Student: The target is an AraC effector-binding domain-containing protein from Bacillales, with this sequence: METRTVEVEEFKIKGYGLKGPLSEIPGKWDVLNTELAEKDIVVEESFGLCLAMKDAEIHYIAGIKSNLAERLQNIEEAVVPAGKFIVAKVEGGISGIQSAFNELMKMDGIQLRNSFSFERYIHAEGSDGYEIEVWLPIE

The starting design is an 82-residue minibinder: SKEDLLSPEIQEIINTLRELFESVIEEAEDPKLKEDLKEISKDSLEAAIDAALGNPGRVQGLEQGLGGFMTVVMLIIMEANQ

Modelled complex:
């Protein structure tokens, strides 16, 4: 599994937020992608941002960088604070997410900080595929 | 079944998710977490199939939704194991 350590400046995500059960996550992505298509907004990356977890109740946003979201309506904004992340490149599509987390949990020296984890989907223009990354906030 | 009405590509995605849930449920050691994951898995697979039938041209959106779901499940498991 390919990983890298990245330090990022603060950035902002706008999208369709969920405070509720995990099962509603697919619906938020459906709304996001429907609105992007209807408004002809083409993005090279999108984000699934996990802001909080409490048992079966989560706060999650399916979104894009805030500067690209000006024409979206009824959206929520989150600010991802500056800081360090460990980034795992997910192989094999969604099936690789479990493997990526299993490998991350085996790594020594990872200390999570109190910030937001997220997935990043990367779409190259003219490509049939996309890449999936998992971003964990670390010390 | 409703699943048989989906394209082969979408059927493979749904099958992959089913297998991932079975694997995650088996790895969970807490009986309460196991039971919760089984219920969530059943509801999520049904919701994913219904969404795919309603929006057949949106394979990427279905994958992102399932990806986000799996990511949060794995974050919950990782927190529980620390």

What does the site look like?

Tutor: The structures and binding effects here are all predictions, not measurements. The binder's third helix supplies most of the interface. Its Val72, Leu75 and Met78 meet a largely nonpolar surface that includes target Leu22, Ile25, Cys50, Phe101 and Met105, while its Gln60, Glu63 and Gln64 make polar contacts around target Tyr121, His123 and Tyr130. The binder's first helix runs past target Ser95 and Gln98.

Student: What happens with binder Gln64 to Leu, in the third helix?

Tutor: Predicted affinity stays about the same, so the starting design stands. Glutamine's side chain hydrogen-bonds to target Asn33 and Ser46. Leucine cannot, but it keeps the packing against target Trp29 and Tyr121, holds the backbone bond to Tyr121 and reaches Tyr130. Added nonpolar contact may offset the lost bonds.

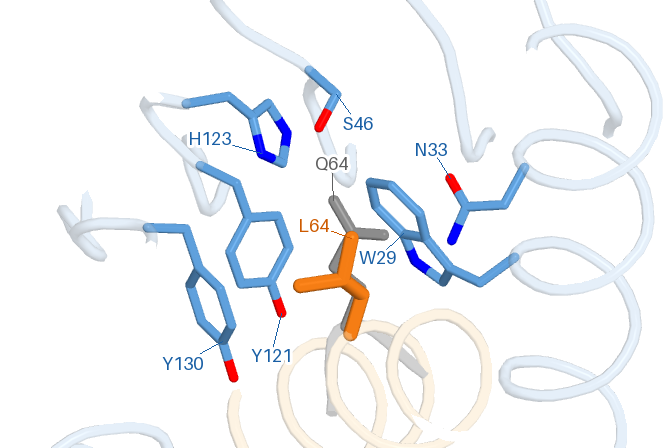
Binder Gln64 to Leu, with the old side chain gray, the new one orange, and target residues including Trp29, Asn33, Ser46 and Tyr121 blue. In every panel, a dashed line is a polar contact in that particular model; the text follows the consensus of the predictions, so the two can differ.

Student: And Gly68 to Phe, a turn further along?

Tutor: That is expected to hurt badly, and glycine stays. Its backbone hydrogen-bonds to target Glu119 and Tyr121, whereas the variant has no reliable bound arrangement. The helix probably lies too close to the target here to leave room for a ring.

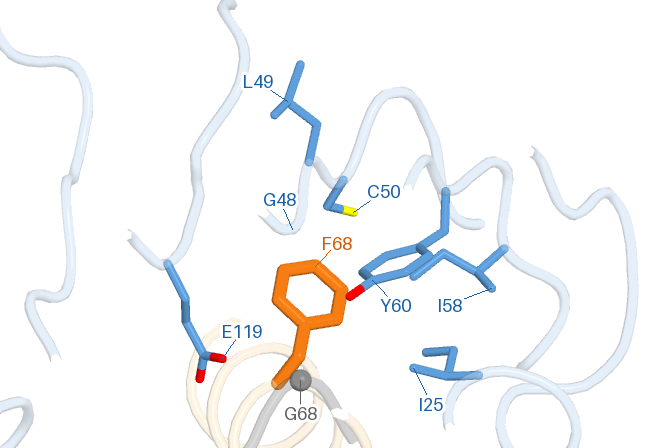
Binder Gly68 to Phe, with target Ile25, Cys50, Tyr60 and Glu119.

Student: What about Gly65 to Val in the same helix?

Tutor: This swap is expected to reduce affinity sharply and is dropped. Glycine only grazes target Ile25, Pro26 and Trp29, and with valine the binder cannot be placed with confidence. I infer that the branched side chain crowds a tight approach. Light contact need not mean spare room.

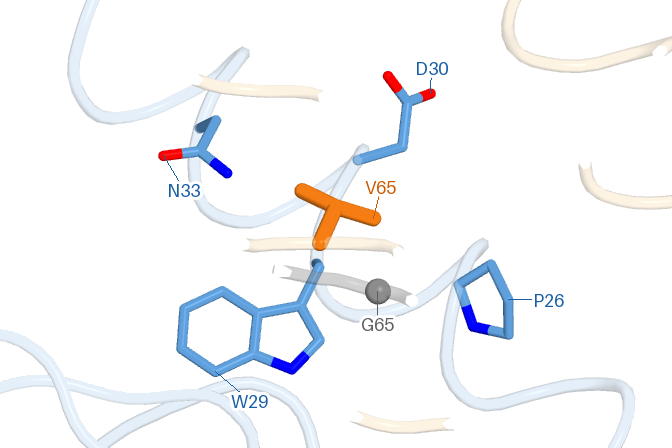
Binder Gly65 to Val, laid onto the earlier design's pose, with target Pro26, Trp29, Asp30 and Asn33.

Student: How does Ser23 to Asn fare in the binder's first helix?

Tutor: It is expected to make little difference, so serine remains. Serine hydrogen-bonds to target Gln98, while asparagine merely brushes it. That particular bond seems to contribute little.

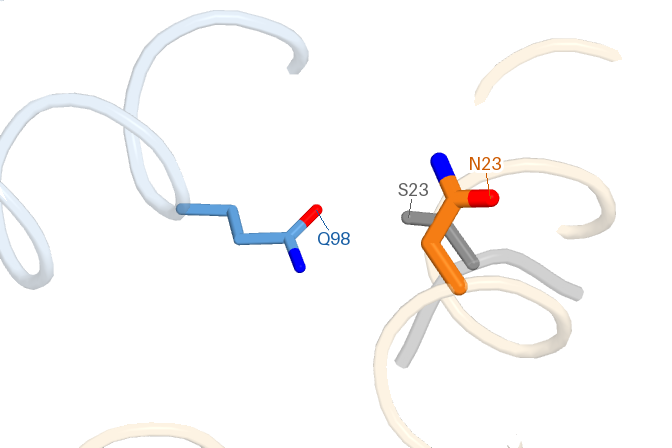
Binder Ser23 to Asn, beside target Gln98.

Student: What does Ala51 to Val do in the second helix?

Tutor: It is expected to enhance affinity greatly, and this variant becomes the best design so far. Alanine has no consistent contact with the target, but valine rests against target Asp30. Binder Asn55 also gains a hydrogen bond to Asp30, and binder Ser44 meets target Ser23, although binder Thr16 and Met78 lose some packing. The extra methyl groups plausibly fill a gap and bring the second helix into the interface.

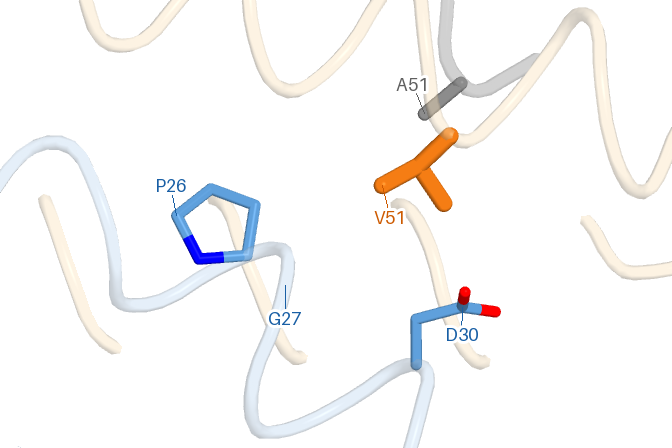
Binder Ala51 to Val, with target Pro26, Gly27 and Asp30.

Student: With Val51 carried forward, what about Met74 to Ser in the third helix?

Tutor: No real change in affinity is expected, and methionine is kept. It lies against target Gln98 and Phe101, while serine touches only Phe101. Contacts elsewhere shift both ways, with binder Val51 gaining target Pro26 and binder Leu17 losing target Ile94. The long side chain appears dispensable in this setting.

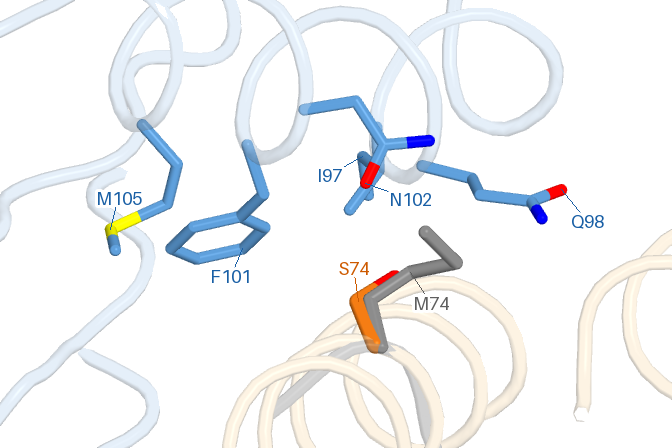
Binder Met74 to Ser, with target Gln98, Phe101 and Met105.

Student: And binder Glu63 to Gly?

Tutor: The swap is expected to hurt a great deal, so it is set aside. From the third helix, glutamate packs against target Ile94 and Tyr130 and hydrogen-bonds to the tyrosine. Glycine scarcely reaches either, and binder Gln60 also loses its hold on target His123. Those losses probably matter, and glycine's flexibility may loosen the helix too.

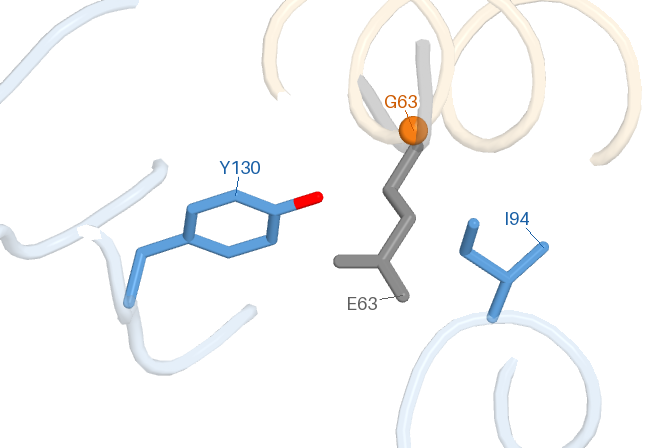
Binder Glu63 to Gly, with target Ile94 and Tyr130.

Student: What comes of Glu27 to Tyr in the first helix?

Tutor: The predicted effect is about neutral, leaving glutamate in place. Both side chains hydrogen-bond to target Gln98 and Asn102, and tyrosine packs against them as well. Laying a ring over these polar residues apparently adds contact without much benefit.

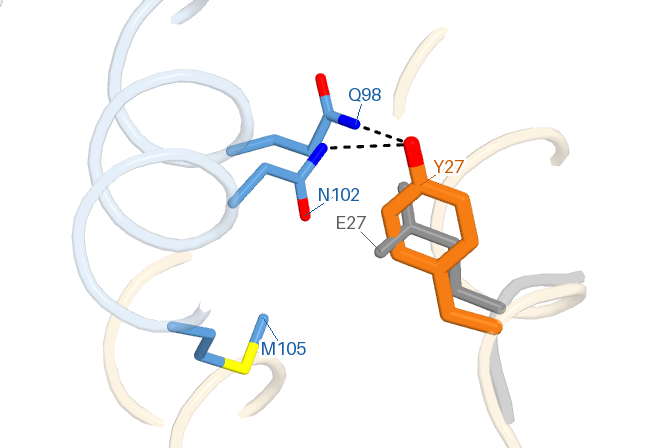
Binder Glu27 to Tyr, with target Gln98, Asn102 and Met105.

Student: How about Gln60 to Thr, early in the third helix?

Tutor: This is expected to reduce affinity, and it is not kept. Glutamine hydrogen-bonds to target His123 and packs against both His123 and Tyr130. Threonine retains only Tyr130, probably because it is too short to span them. Its branching near the backbone also suits helices less well, though contacts change elsewhere too, so the cause is uncertain.

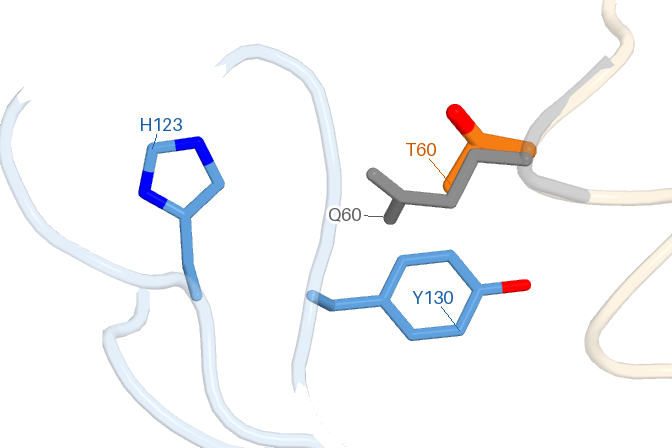
Binder Gln60 to Thr, with target His123 and Tyr130.

Student: What about Met70 to Lys, in the middle of that helix?

Tutor: A large loss of affinity is expected, so methionine stays. It sits against target Ile97, and lysine keeps that contact while adding target Gln98. The likely cost is placing a charge beside a nonpolar side chain, where it must give up some surrounding water. Binder Leu17 also parts from target Ile94, and binder Gln60 from target His123.

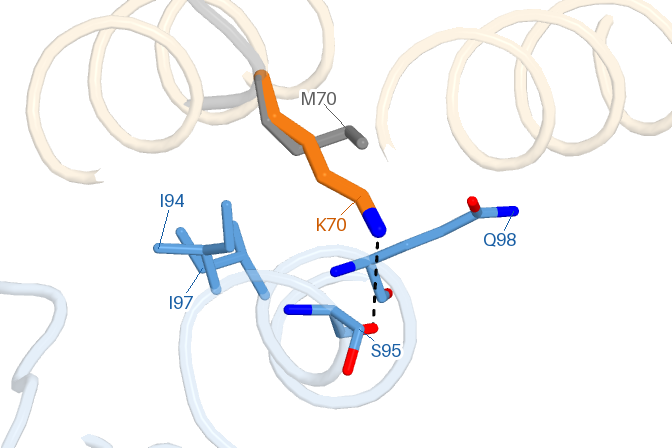
Binder Met70 to Lys, with target Ile94, Ser95, Ile97 and Gln98.

Student: And Asn55 to Tyr, in the loop after the binder's second helix?

Tutor: It is expected to hurt, and asparagine is retained. Its hydrogen bond to target Asp30 gives way to simple packing by tyrosine, and binder Glu27 loses its bond to target Asn102. A carboxylate is probably better served by a compact hydrogen-bond donor than by an aromatic ring.

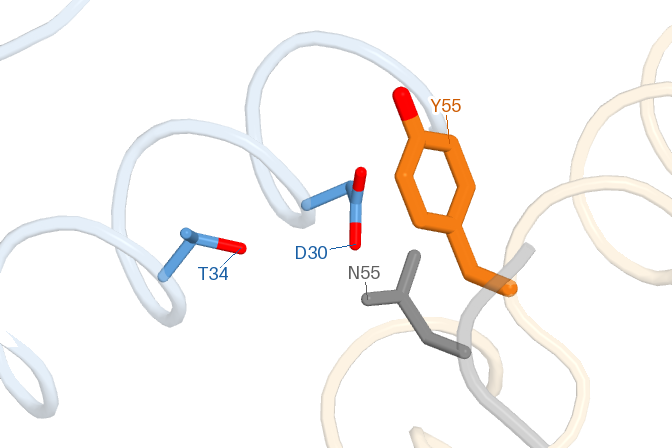
Binder Asn55 to Tyr, with target Asp30 and Thr34.

Student: What happens with Leu20 to Phe in the first helix?

Tutor: That swap is expected to help, and it joins Val51 in the best design so far. Leucine contacts target Ser95, whereas phenylalanine lies against target Gln98. Binder Thr16 now meets target Ile94 and Ser95, and binder Ala47 meets target Ser23, while binder Leu17, Glu27 and Ser44 give up contacts. The larger ring may seat the helix more favorably.

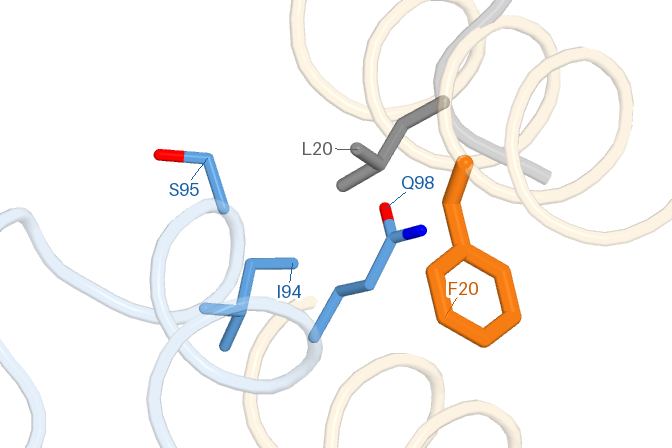
Binder Leu20 to Phe, with target Ile94, Ser95 and Gln98.

Student: On that design, what does Met74 to Arg do?

Tutor: Arginine is expected to reduce affinity and is left out. It preserves methionine's packing against target Gln98 and Phe101 and adds a hydrogen bond to Gln98. However, binder Val24 and Glu27 lose their contacts with that same glutamine. Since serine is tolerated here in the earlier design, the trouble is more likely arginine's bulk, charge or competition for Gln98 than the absence of methionine.

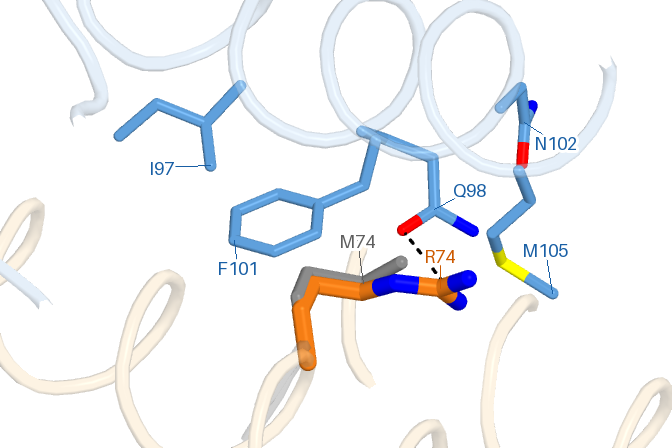
Binder Met74 to Arg, with target Gln98, Phe101 and Asn102.

Student: How does Phe69 to Ile fare in the third helix?

Tutor: It is expected to enhance affinity, so the best design so far now carries Ile69 too. Phenylalanine touches target Leu22, Ser23 and Pro26, and isoleucine keeps Leu22 and Pro26. Meanwhile binder Val51, Gln60 and Val73 gain packing against target Asp30, His123 and Leu22, respectively. A smaller nonpolar side chain may let the surrounding surfaces settle closer.

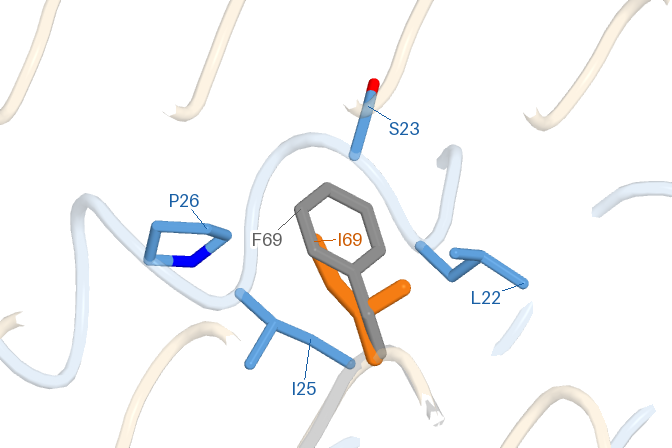
Binder Phe69 to Ile, with target Leu22, Ser23, Ile25 and Pro26.

Student: And Glu79 to Asp, near the binder's C terminus?

Tutor: Affinity is expected to hold steady, and the swap is not adopted. Either acidic side chain only skims target Met53, so shortening it probably changes little that matters.

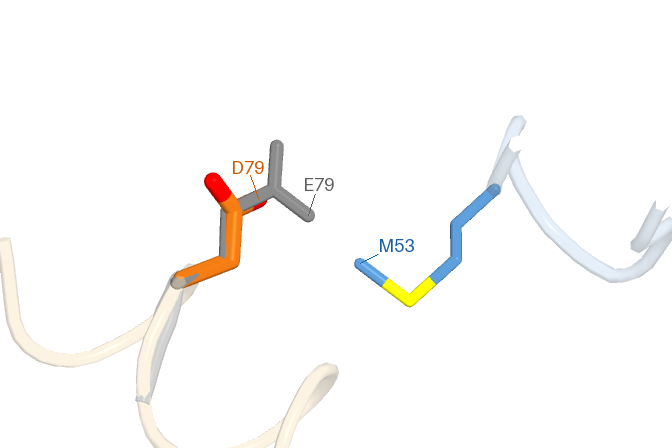
Binder Glu79 to Asp, beside target Met53.

Student: What about Arg58 to Asn, in the loop before the third helix?

Tutor: This variant is expected neither to help nor to hurt, so arginine remains. Arginine packs against target Thr34 and hydrogen-bonds to it, while asparagine bonds to target Asp30 instead. Binder Asn55 picks up a bond to Thr34, and binder Gln60 bonds to target Asn33 but leaves His123. This polar edge seems able to trade partners.

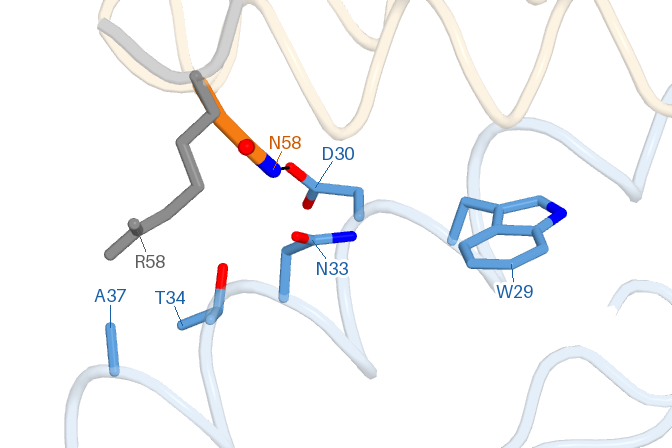
Binder Arg58 to Asn, with target Asp30, Asn33 and Thr34.

Student: And Ile76 to Met in the third helix?

Tutor: Little change is predicted, and isoleucine stays. Both residues make only glancing contact with target Leu22 and Met53, so methionine's longer reach appears to find nothing more to hold.

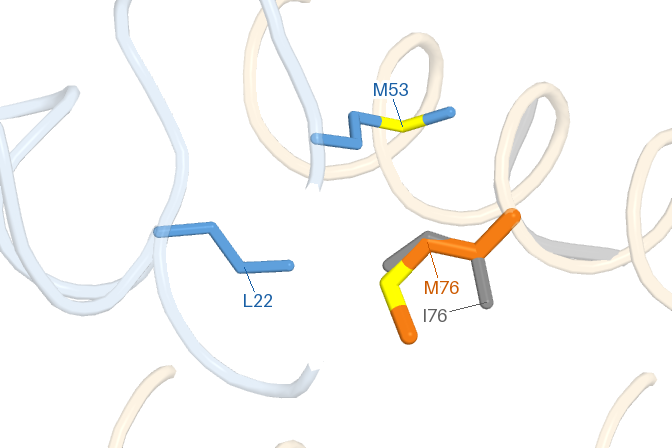
Binder Ile76 to Met, with target Leu22 and Met53.

Student: Which design comes out best overall?

Tutor: The one combining Ala51 to Val, Leu20 to Phe and Phe69 to Ile. It is predicted to bind far better than the start, with a confidently modelled interface. Its sequence is: SKEDLLSPEIQEIINTLREFFESVIEEAEDPKLKEDLKEISKDSLEAAIDVALGNPGRVQGLEQGLGGIMTVVMLIIMEANQ

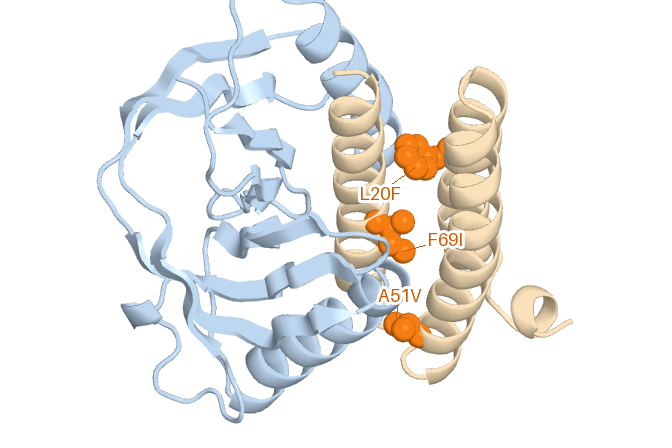
The whole final complex, with the target pale blue, the binder pale orange, and the changed binder side chains Phe20, Val51 and Ile69 as orange spheres.

Student: So what does this target want from a binder?

Tutor: The predictions favor a closely seated third helix, with glycine at binder positions 65 and 68, a moderately sized nonpolar residue at 69, and a nonpolar one at 70. Binder Val72, Leu75 and Met78 cover the target's hydrophobic surface, though no variant tests them. On the flanking helices, the predictions favor valine at binder position 51, against target Pro26 and Asp30, and phenylalanine at 20, against target Gln98.

They also favor long polar side chains at binder positions 60 and 63, reaching target His123 and Tyr130, and a small hydrogen-bond donor at 55 for target Asp30. Binder positions 23, 27, 58, 64, 76 and 79 tolerate the swaps tried without gaining from them. The changes to avoid, by these predictions, are bulk at 65 or 68, shortening at 60 or 63, an aromatic ring at 55, and a long, positively charged side chain at 70 or 74.